Interviewer: What is the target, and what are the two starting sequences?

Designer: The target is shikimate kinase from Verrucomicrobiae, possibly one domain of it. This enzyme uses ATP to phosphorylate shikimate on the route to aromatic amino acids. The binder is a nanobody, numbered sequentially along its chain.

Interviewer: Here are both, for reference.
Target sequence: MAQATAAENASDTPPNQGRRRNLVLIGFMGTGKSSVGRRVAESLGFQFVDTDQMVIKYAGKSIAQIFADEGEERFRELETEALRRCTLADGQVIATGGGIVTQPRNHGLLQLAGHVVWLTAKPDTVLDRVSRNHDRPLLQTDDPLATIRDLYASRVELYRACAAEEIDTTNLSLEETAHGLSESARIALG
Starting binder, the first parent sequence: QVQLQESGGGLVQAGGSLRLSCTYSGQTSSIFMIGWFRQAPGKERETVATITFTTGRTQYADAVKGRFTISRDNAKDTVYLEMNSLKPEDTAVYYCASAPPYLDSLEFYNWGQGTQVTVSS

Here is the predicted structure of the unmutated complex.
Amino acid sequence: MAQATAAENASDTPPNQGRRRNLVLIGFMGTGKSSVGRRVAESLGFQFVDTDQMVIKYAGKSIAQIFADEGEERFRELETEALRRCTLADGQVIATGGGIVTQPRNHGLLQLAGHVVWLTAKPDTVLDRVSRNHDRPLLQTDDPLATIRDLYASRVELYRACAAEEIDTTNLSLEETAHGLSESARIALG
Amino acid sequence: QVQLQESGGGLVQAGGSLRLSCTYSGQTSSIFMIGWFRQAPGKERETVATITFTTGRTQYADAVKGRFTISRDNAKDTVYLEMNSLKPEDTAVYYCASAPPYLDSLEFYNWGQGTQVTVSS
Repeated sequence: MAQATAAENASDTPPNQGRRRNLVLIGFMGTGKSSVGRRVAESLGFQFVDTDQMVIKYAGKSIAQIFADEGEERFRELETEALRRCTLADGQVIATGGGIVTQPRNHGLLQLAGHVVWLTAKPDTVLDRVSRNHDRPLLQTDDPLATIRDLYASRVELYRACAAEEIDTTNLSLEETAHGLSESARIALG
Repeated sequence: QVQLQESGGGLVQAGGSLRLSCTYSGQTSSIFMIGWFRQAPGKERETVATITFTTGRTQYADAVKGRFTISRDNAKDTVYLEMNSLKPEDTAVYYCASAPPYLDSLEFYNWGQGTQVTVSS
């Protein structure tokens, strides 16, 4: 019961609710979590952190290598630990991996870590954005949009359940998204 | 973990047919998609076909469309690649691999050891 009501008074939020003063970004790949997150962190005077980069640092190898050597369960353990460490500090914009919501044990940690915002985009836009960075094996087929839609279908309700707020980035520039998100963060973390 | 084992490779004449099998085991609830890939000597690995477990949707590379069929037999925990009208350029080591629903980068991470297909003229 961290917020009395966000709409009523941002200054009314008790300081000891256990929720940290961080902005947490969830969402699918291609929605701008890292690029928007860095811009918002600069605007707020916050540190930008990325849970996937924390995992890479802890493991000393790439995420693909973690899966190959140690399996998905090990990656998910490291991902949860990275998120838990984010709950130990304030003043962060935390970008998370697109699958972080699939582990129920992460749901409480996301709430504890800060104000959770879901960055979303229509599947067509996601495809366009990810395709700009050269070929990916899953996209080397006759209907890559269908693949993205299938992945969205498996995750959409999880994102919705974990998020306090949703921002559709489909028709927004990086600057527009960062501005709106910065304003939302100032209100929510006030 | 998900483990994958390919079988069914061999030598076949051009115009012939072959069926590859990819048997999967372990944490199979983690499988979003299984794909077949191939790599000829001196070439990069390329996608051949994929099947999405939640929808049954199949997809194919242009080079094999109309000749190859990917399918799944849930009772046998096996994904098949039926290859018809084989050509010498289909000669390669064929691999299957799985992608979980949790990967952000649309990448395959559990790979089998591969099975050789050789198409003679």

Interviewer: Where does the binder sit?

Designer: On a surface built from helices and loops. It has a greasy part, with the target's Met29, Phe67, Leu138 and Leu151, and charged residues such as Lys33, Asp142, Asp150 and Arg155. In the starting model, binder Met33, Leu106 and Phe108 meet Leu138, while binder Arg57 and Lys65 pair with Asp150 and Asp142. All structures and binding outcomes here are computed, not measured.

Interviewer: Trial 1 is Y102H, in CDR3. Is it predicted to improve on the parent sequence?

Designer: Tyr102 only grazes the target's Arg76 and Arg155. The prediction is no, roughly equal, so the parent sequence stays. His102 grazes the same two arginines, and the binder's Tyr60 gains a backbone hydrogen bond to Asp142. Contact this light probably leaves little to win or lose.

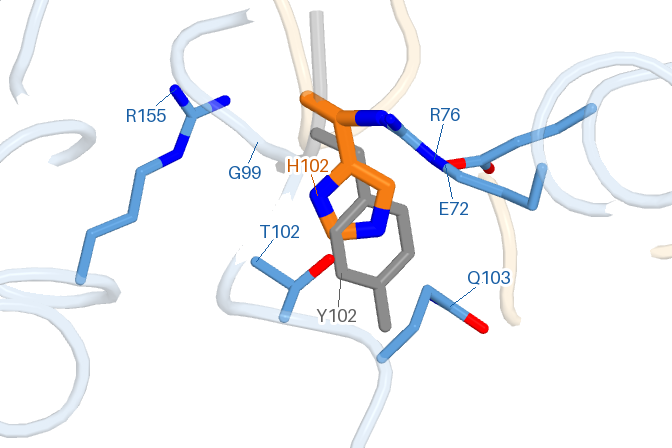
Y102H, with the old side chain in gray, the new one in orange and target residues including Arg76 and Arg155 in blue. Dashes in these pictures mark polar contacts in a single prediction; the discussion ignores those that don't recur across predictions.

Interviewer: Trial 2 is M33E, in CDR1. Does predicted binding go down?

Designer: Met33 rests against the target's Leu138. Yes, predicted binding goes down, and by a lot; the edit is dropped. The model finds no trustworthy placement for Glu33. A likely reason is that a negative charge suits a greasy leucine poorly.

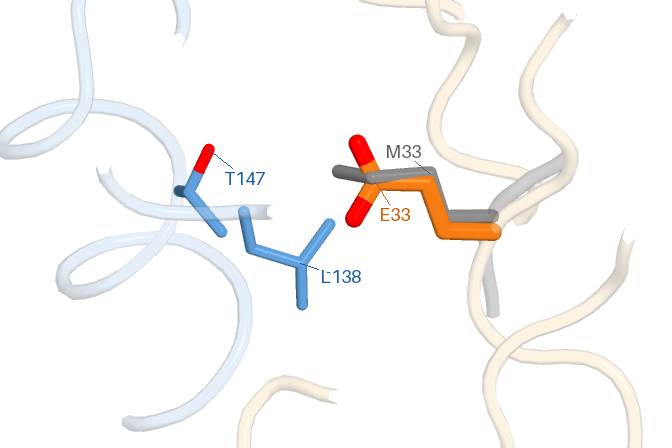
M33E beside the target's Leu138 and Thr147.

Interviewer: Trial 3 is P101K, in CDR3. What does it do to predicted affinity?

Designer: Pro101 offers a backbone hydrogen bond to the target's Arg155. The edit raises predicted affinity plainly, and Lys101 joins the parent sequence. Yet the backbone bond is gone from this model, and the lysine merely skims Leu151. The contacts don't explain the gain.

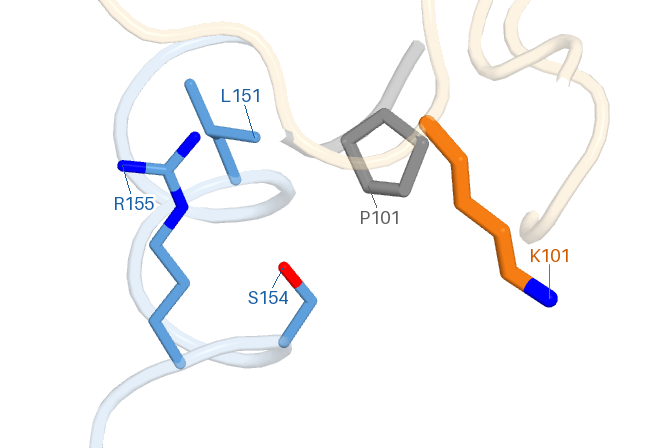
P101K near the target's Leu151, Ser154 and Arg155.

Interviewer: Trial 4 is D104L/S105V. Is the binder predicted to stick better?

Designer: Asp104 forms a salt bridge with the target's Arg155 and lies against Gly98, though it is also near the like-charged Asp52. Ser105 lightly touches Met29 and Arg136. No, predicted binding is much worse, and both edits are dropped. Neither new residue has a reliable placement. Losing the charge that pairs with Arg155 may contribute, but the two edits can't be separated.

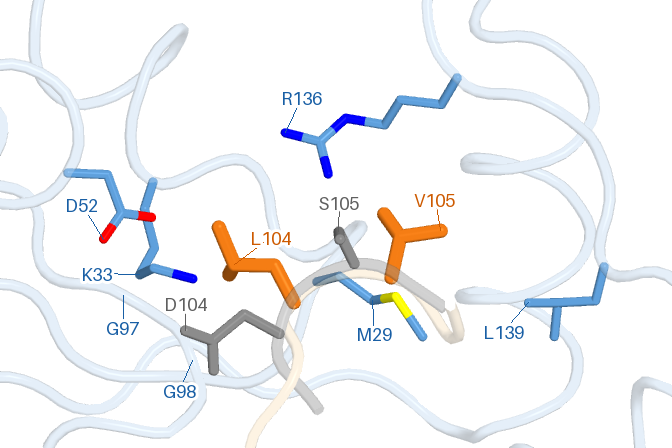
D104L/S105V with target residues including Lys33, Asp52, Gly98 and Arg136.

Interviewer: Trial 5 is L103Y/L106S. What is the likely effect?

Designer: Leu103 makes a backbone hydrogen bond to the target's Arg155, and Leu106 nestles among Met29, Arg136 and Leu138. The prediction is a likely loss in binding, so the parent sequence stands. Tyr103 now just brushes Arg155, Ser106 holds nothing steadily, and Tyr60 loses its backbone pairing with Asp142. Small, polar serine probably can't fill leucine's greasy role, though the tyrosine may share the blame.

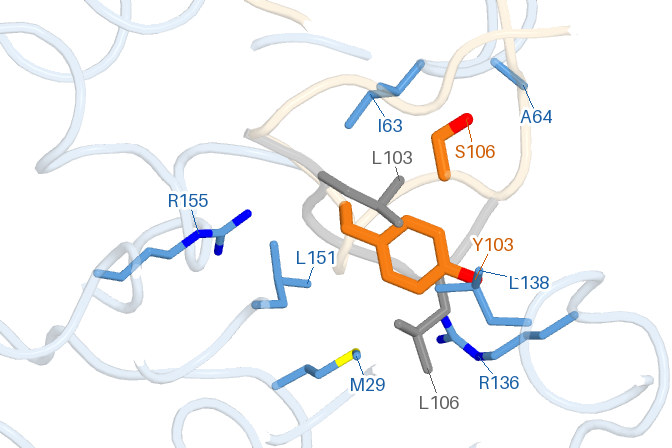
L103Y/L106S with target residues including Met29, Leu138 and Arg155.

Interviewer: Trial 6 is A99M/L103V. Is it a predicted gain, loss or neutral?

Designer: Ala99 has no steady contact, and Leu103 again has its backbone bond to the target's Arg155. The label is a predicted gain, a plain one, and both edits enter the parent sequence. Met99 reaches Leu138, and Val103 sits against Phe67. More greasy contact is a plausible reason, but the trial doesn't say which edit matters more.

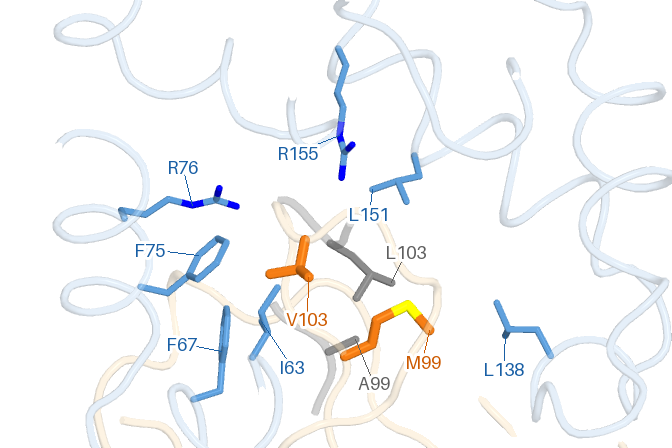
A99M/L103V with target residues including Phe67, Leu138 and Arg155.

Interviewer: Trial 7 is F32V, in CDR1. Is it predicted to improve on the parent sequence?

Designer: Phe32 lies against the target's Thr147, Asp150 and Leu151. The prediction is no, roughly equal, and Phe32 stays. Val32 keeps only Leu151, and the binder's Gln59 loses a hydrogen bond to Thr141. The surviving greasy contact may be the part that counts.

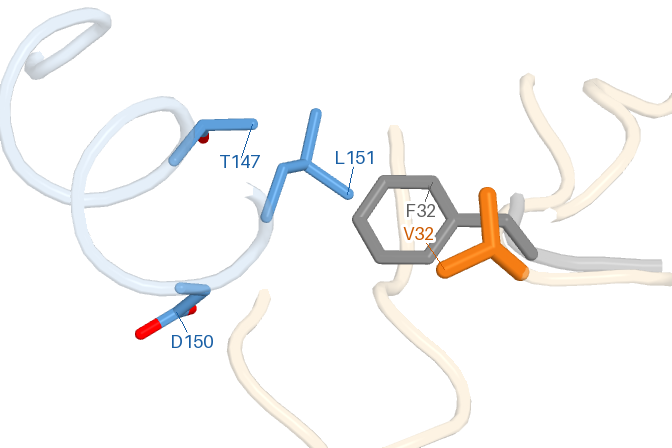
F32V near the target's Thr147, Asp150 and Leu151.

Interviewer: Trial 8 is M99L/D104I. Does predicted binding go down?

Designer: Met99 touches the target's Leu138. Asp104 has salt bridges with Lys33 and Arg155, and its side chain bonds to the backbone of Met29 and Gly98. Yes, predicted binding goes down, and neither edit is kept. Leu99 has no steady contact, and Ile104 only grazes its surroundings. Isoleucine has no charge to offer Lys33 and Arg155, a likely part of the loss, though Leu99 came along too.

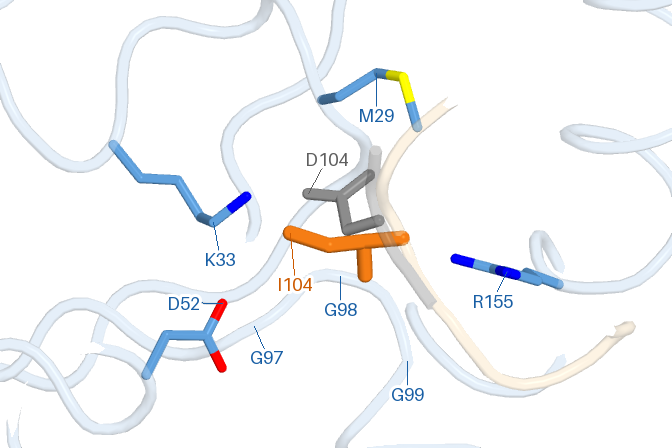
D104I with target residues including Lys33, Gly98 and Arg155.

Interviewer: Trial 9 is S105D. What does it do to predicted affinity?

Designer: Ser105 makes a backbone hydrogen bond to the target's Arg136. The edit leaves predicted affinity alone, so Ser105 remains. Asp105 keeps that same bond, which doesn't depend on the side chain and may explain the tolerance. Nearby, Met99 loses Leu138, and Asp104 loses Met29 and its Lys33 salt bridge.

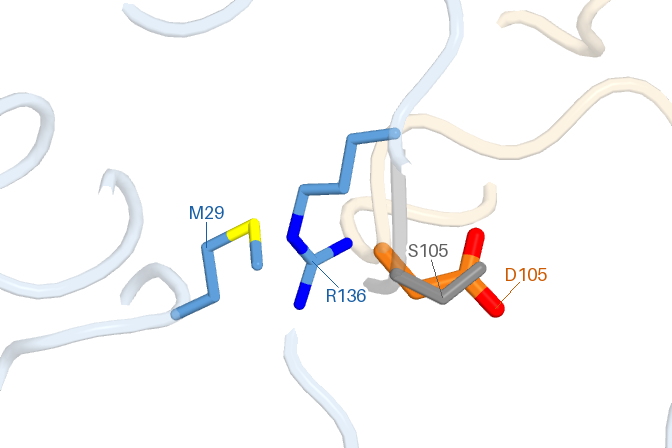
S105D beside the target's Met29 and Arg136.

Interviewer: Trial 10 is D104S, alone this time. Is the binder predicted to stick better?

Designer: Asp104 still has the salt bridges and backbone-directed bonds described in trial 8. No, predicted binding stays roughly where it was, and Asp104 remains. Ser104 gives up both salt bridges but bonds to the target's Asp52 and rests on Gly97, while the binder's Phe108 gains Leu138. Those polar and greasy contacts may offset the lost charge pairing.

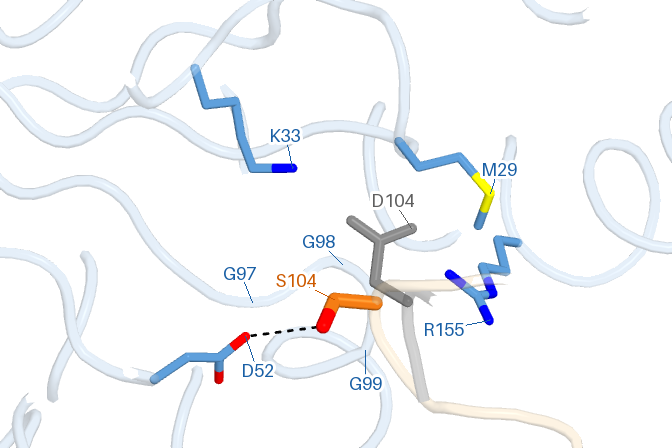
D104S with target residues including Lys33, Asp52, Gly97 and Arg155.

Interviewer: Trial 11 is F32L/E107R. What is the likely effect?

Designer: Phe32 has its three neighbors from trial 7, and Glu107 just grazes the target's Arg136. The prediction is a likely loss in binding, so both edits are dropped. Leu32 keeps only Leu151, and Thr55 loses its hydrogen bond to Asp150. Arg107 gains a salt bridge with Asp135, as opposite charges can, but it doesn't rescue the pair. Which edit costs more is unclear.

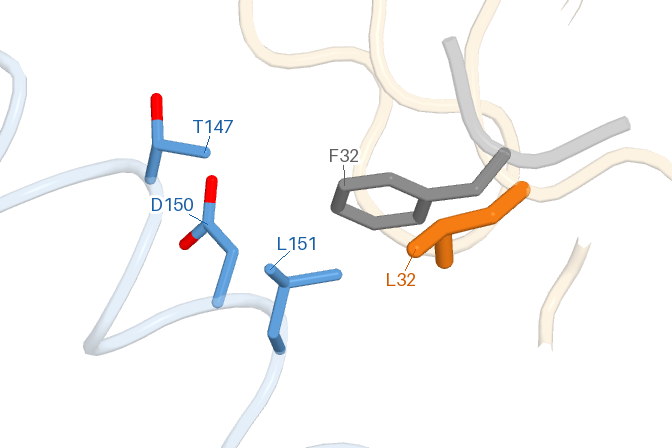
F32L near the target's Thr147, Asp150 and Leu151.

Interviewer: Trial 12 is L106M. Is it a predicted gain, loss or neutral?

Designer: Leu106 sits among the target's Met29, Leu138 and Ile148. The label is neutral, by prediction, and Leu106 stays. Met106 keeps all three and adds Val130 and Leu151, while the binder's Tyr109 loses Ile63. One greasy side chain probably stands in well for another here.

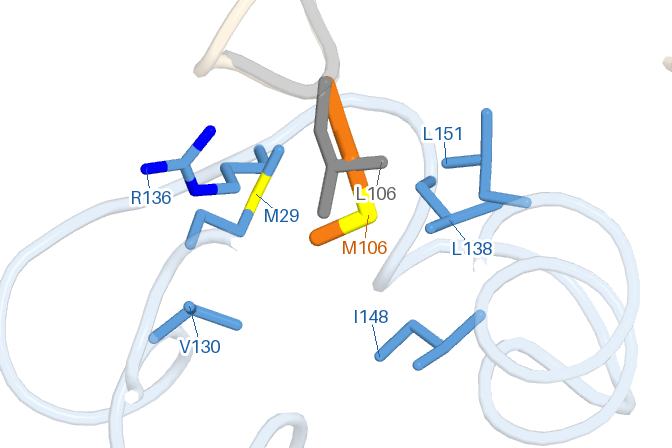
L106M with target residues including Met29, Val130, Leu138 and Ile148.

Interviewer: Trial 13 is S30P/R57L. Is it predicted to improve on the parent sequence?

Designer: Ser30 brushes the target's Glu72. Arg57 lies on Ala146 and forms a salt bridge with Asp150. The prediction is no, roughly equal, and neither edit is kept. Leu57 holds Ala146 without the salt bridge, and Pro30 has no steady contact. Met99 loses Leu138, but Ser29 now bonds to Glu72, and Thr52 and Thr54 bond to Asp150. Those polar contacts may make up for the missing charge.

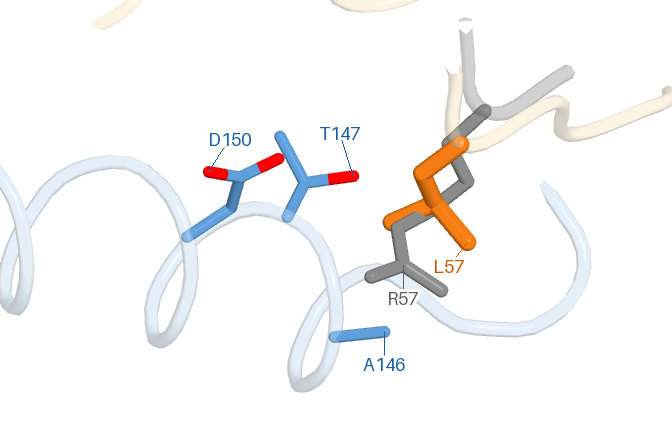
R57L beside the target's Ala146, Thr147 and Asp150.

Interviewer: Trial 14 is F108P, in CDR3. Does predicted binding go down?

Designer: Phe108 rests on the target's Pro137. No, it goes up instead, by a large predicted margin, and Pro108 joins the parent sequence. Pro108 meets Leu138, Met99 gains Leu151, Leu106 gains Leu139, and Gln1 bonds to the backbone of Asp69. Phe32, Phe37 and Thr47 each lose a contact. The smaller side chain may let its neighbors settle better.

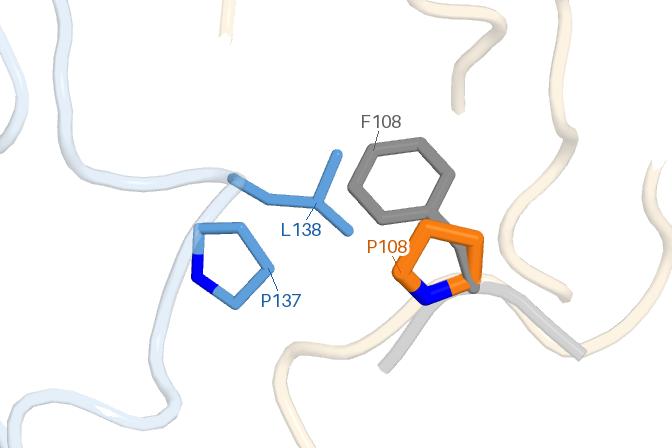
F108P beside the target's Pro137 and Leu138.

Interviewer: Trial 15 is D104S again, now on the new parent sequence. What does it do to predicted affinity?

Designer: Asp104 has salt bridges with the target's Lys33 and Arg155, touches Met29 and bonds to the backbone of Gly98. This time the edit reduces predicted affinity, and Asp104 stays. Ser104 bonds to Asp52 and keeps the Gly98 bond, but it has no charge for Lys33 or Arg155. That probably hurts, although the contacts don't show why the same swap came out level before.

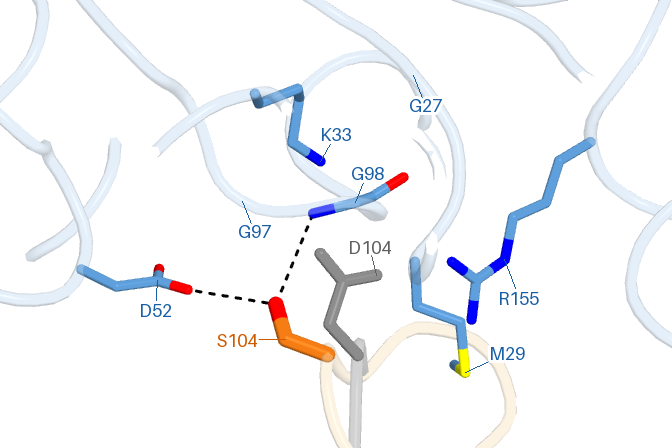
D104S on the later parent sequence, with target residues including Lys33, Asp52, Gly98 and Arg155.

Interviewer: Trial 16 is E107G. Is the binder predicted to stick better?

Designer: Glu107 only skims the target's Ala64 and Leu138. No, predicted binding is much worse, and Glu107 stays. Gly107 touches nothing steadily. Elsewhere, Gln1 loses its bond to Asp69, and Tyr109 loses Ile63 and Ala64, while Asp104 gains Gly98. Glu107's own slight contacts don't account for so large a drop; the neighbors' losses may be part of it.

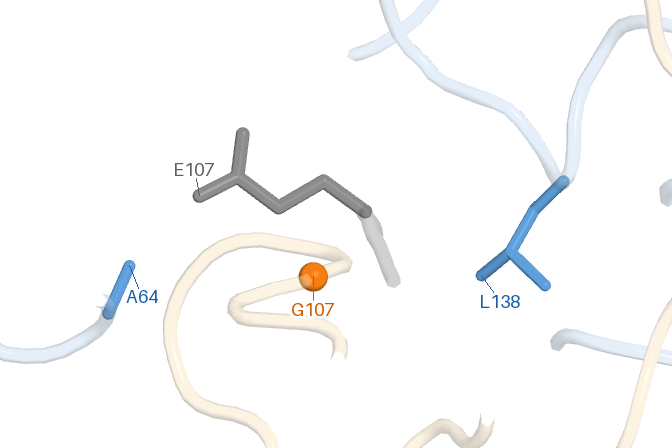
E107G near the target's Ala64 and Leu138.

Interviewer: Trial 17 is V103L/P108F. What is the likely effect?

Designer: Val103 sits on the target's Phe67 and has a backbone bond to Arg155; Pro108 meets Leu138. The prediction is a likely loss in binding, a large one, and both edits are dropped. Leu103 gathers Ile63, Phe67 and Phe75, and Phe108 returns to Pro137. Phe32, Phe37 and Thr47 regain contacts, but Gln1 loses Asp69 and Met99 loses Leu151. The bulkier Phe108 may again crowd its neighbors, though Leu103 could contribute.

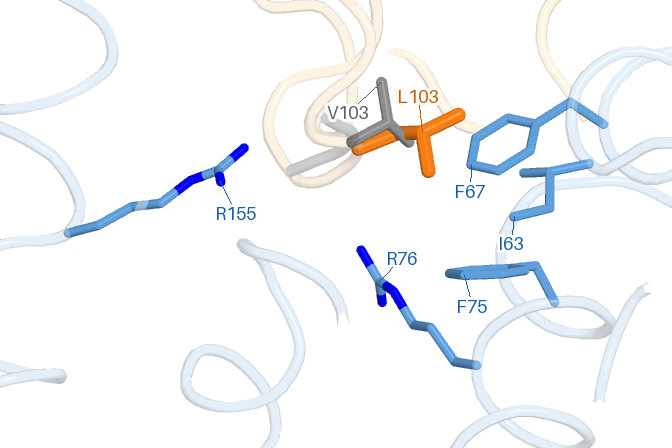
V103L with target residues including Ile63, Phe67, Phe75 and Arg155.

Interviewer: Which design is the overall best?

Designer: The parent sequence that came out of trial 14, carrying A99M, P101K, L103V and F108P. It is predicted to bind far better than the start, with a confidently modelled interface. Whether it really binds is unknown.
Final binder: QVQLQESGGGLVQAGGSLRLSCTYSGQTSSIFMIGWFRQAPGKERETVATITFTTGRTQYADAVKGRFTISRDNAKDTVYLEMNSLKPEDTAVYYCASMPKYVDSLEPYNWGQGTQVTVSS

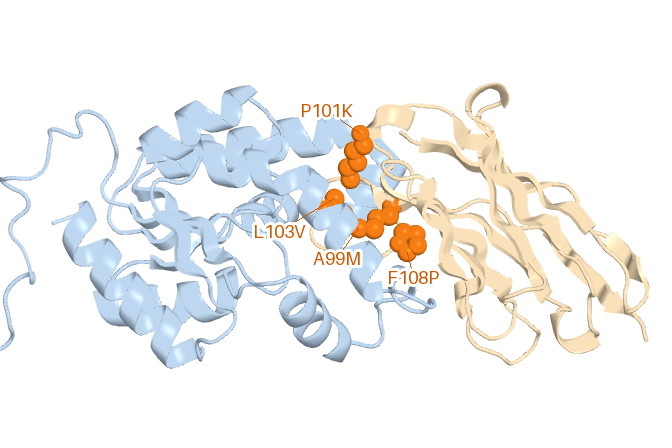
The whole final complex, with the target in pale blue, the binder in pale orange and the side chains that differ from the start as orange spheres.

Interviewer: What does this target want from a binder?

Designer: The predictions favor greasy side chains facing the target's Leu138 and its neighbors. Position 33 suits methionine and rejects glutamate. Position 106 accepts leucine or methionine, while serine appears only in a losing pair. Met99 and Val103 arrived together in a gain, so their credit is shared.

Position 104 favors aspartate, whose negative charge faces the target's Lys33 and Arg155. Serine is level once and worse later; leucine and isoleucine appear only in losing pairs. Position 108 favors proline: it brings a large gain alone, and restoring phenylalanine, alongside V103L, goes with a large loss. Lysine is favored at 101 and glutamate over glycine at 107, for reasons the contacts leave open.

Some positions look forgiving: 102 takes histidine, 105 takes aspartate and 32 takes valine. Arg57's salt bridge also seems dispensable, at least when S30P comes along. The things to avoid are a negative charge at 33, an uncharged greasy residue at 104, glycine at 107 and, more tentatively, a bulky aromatic at 108.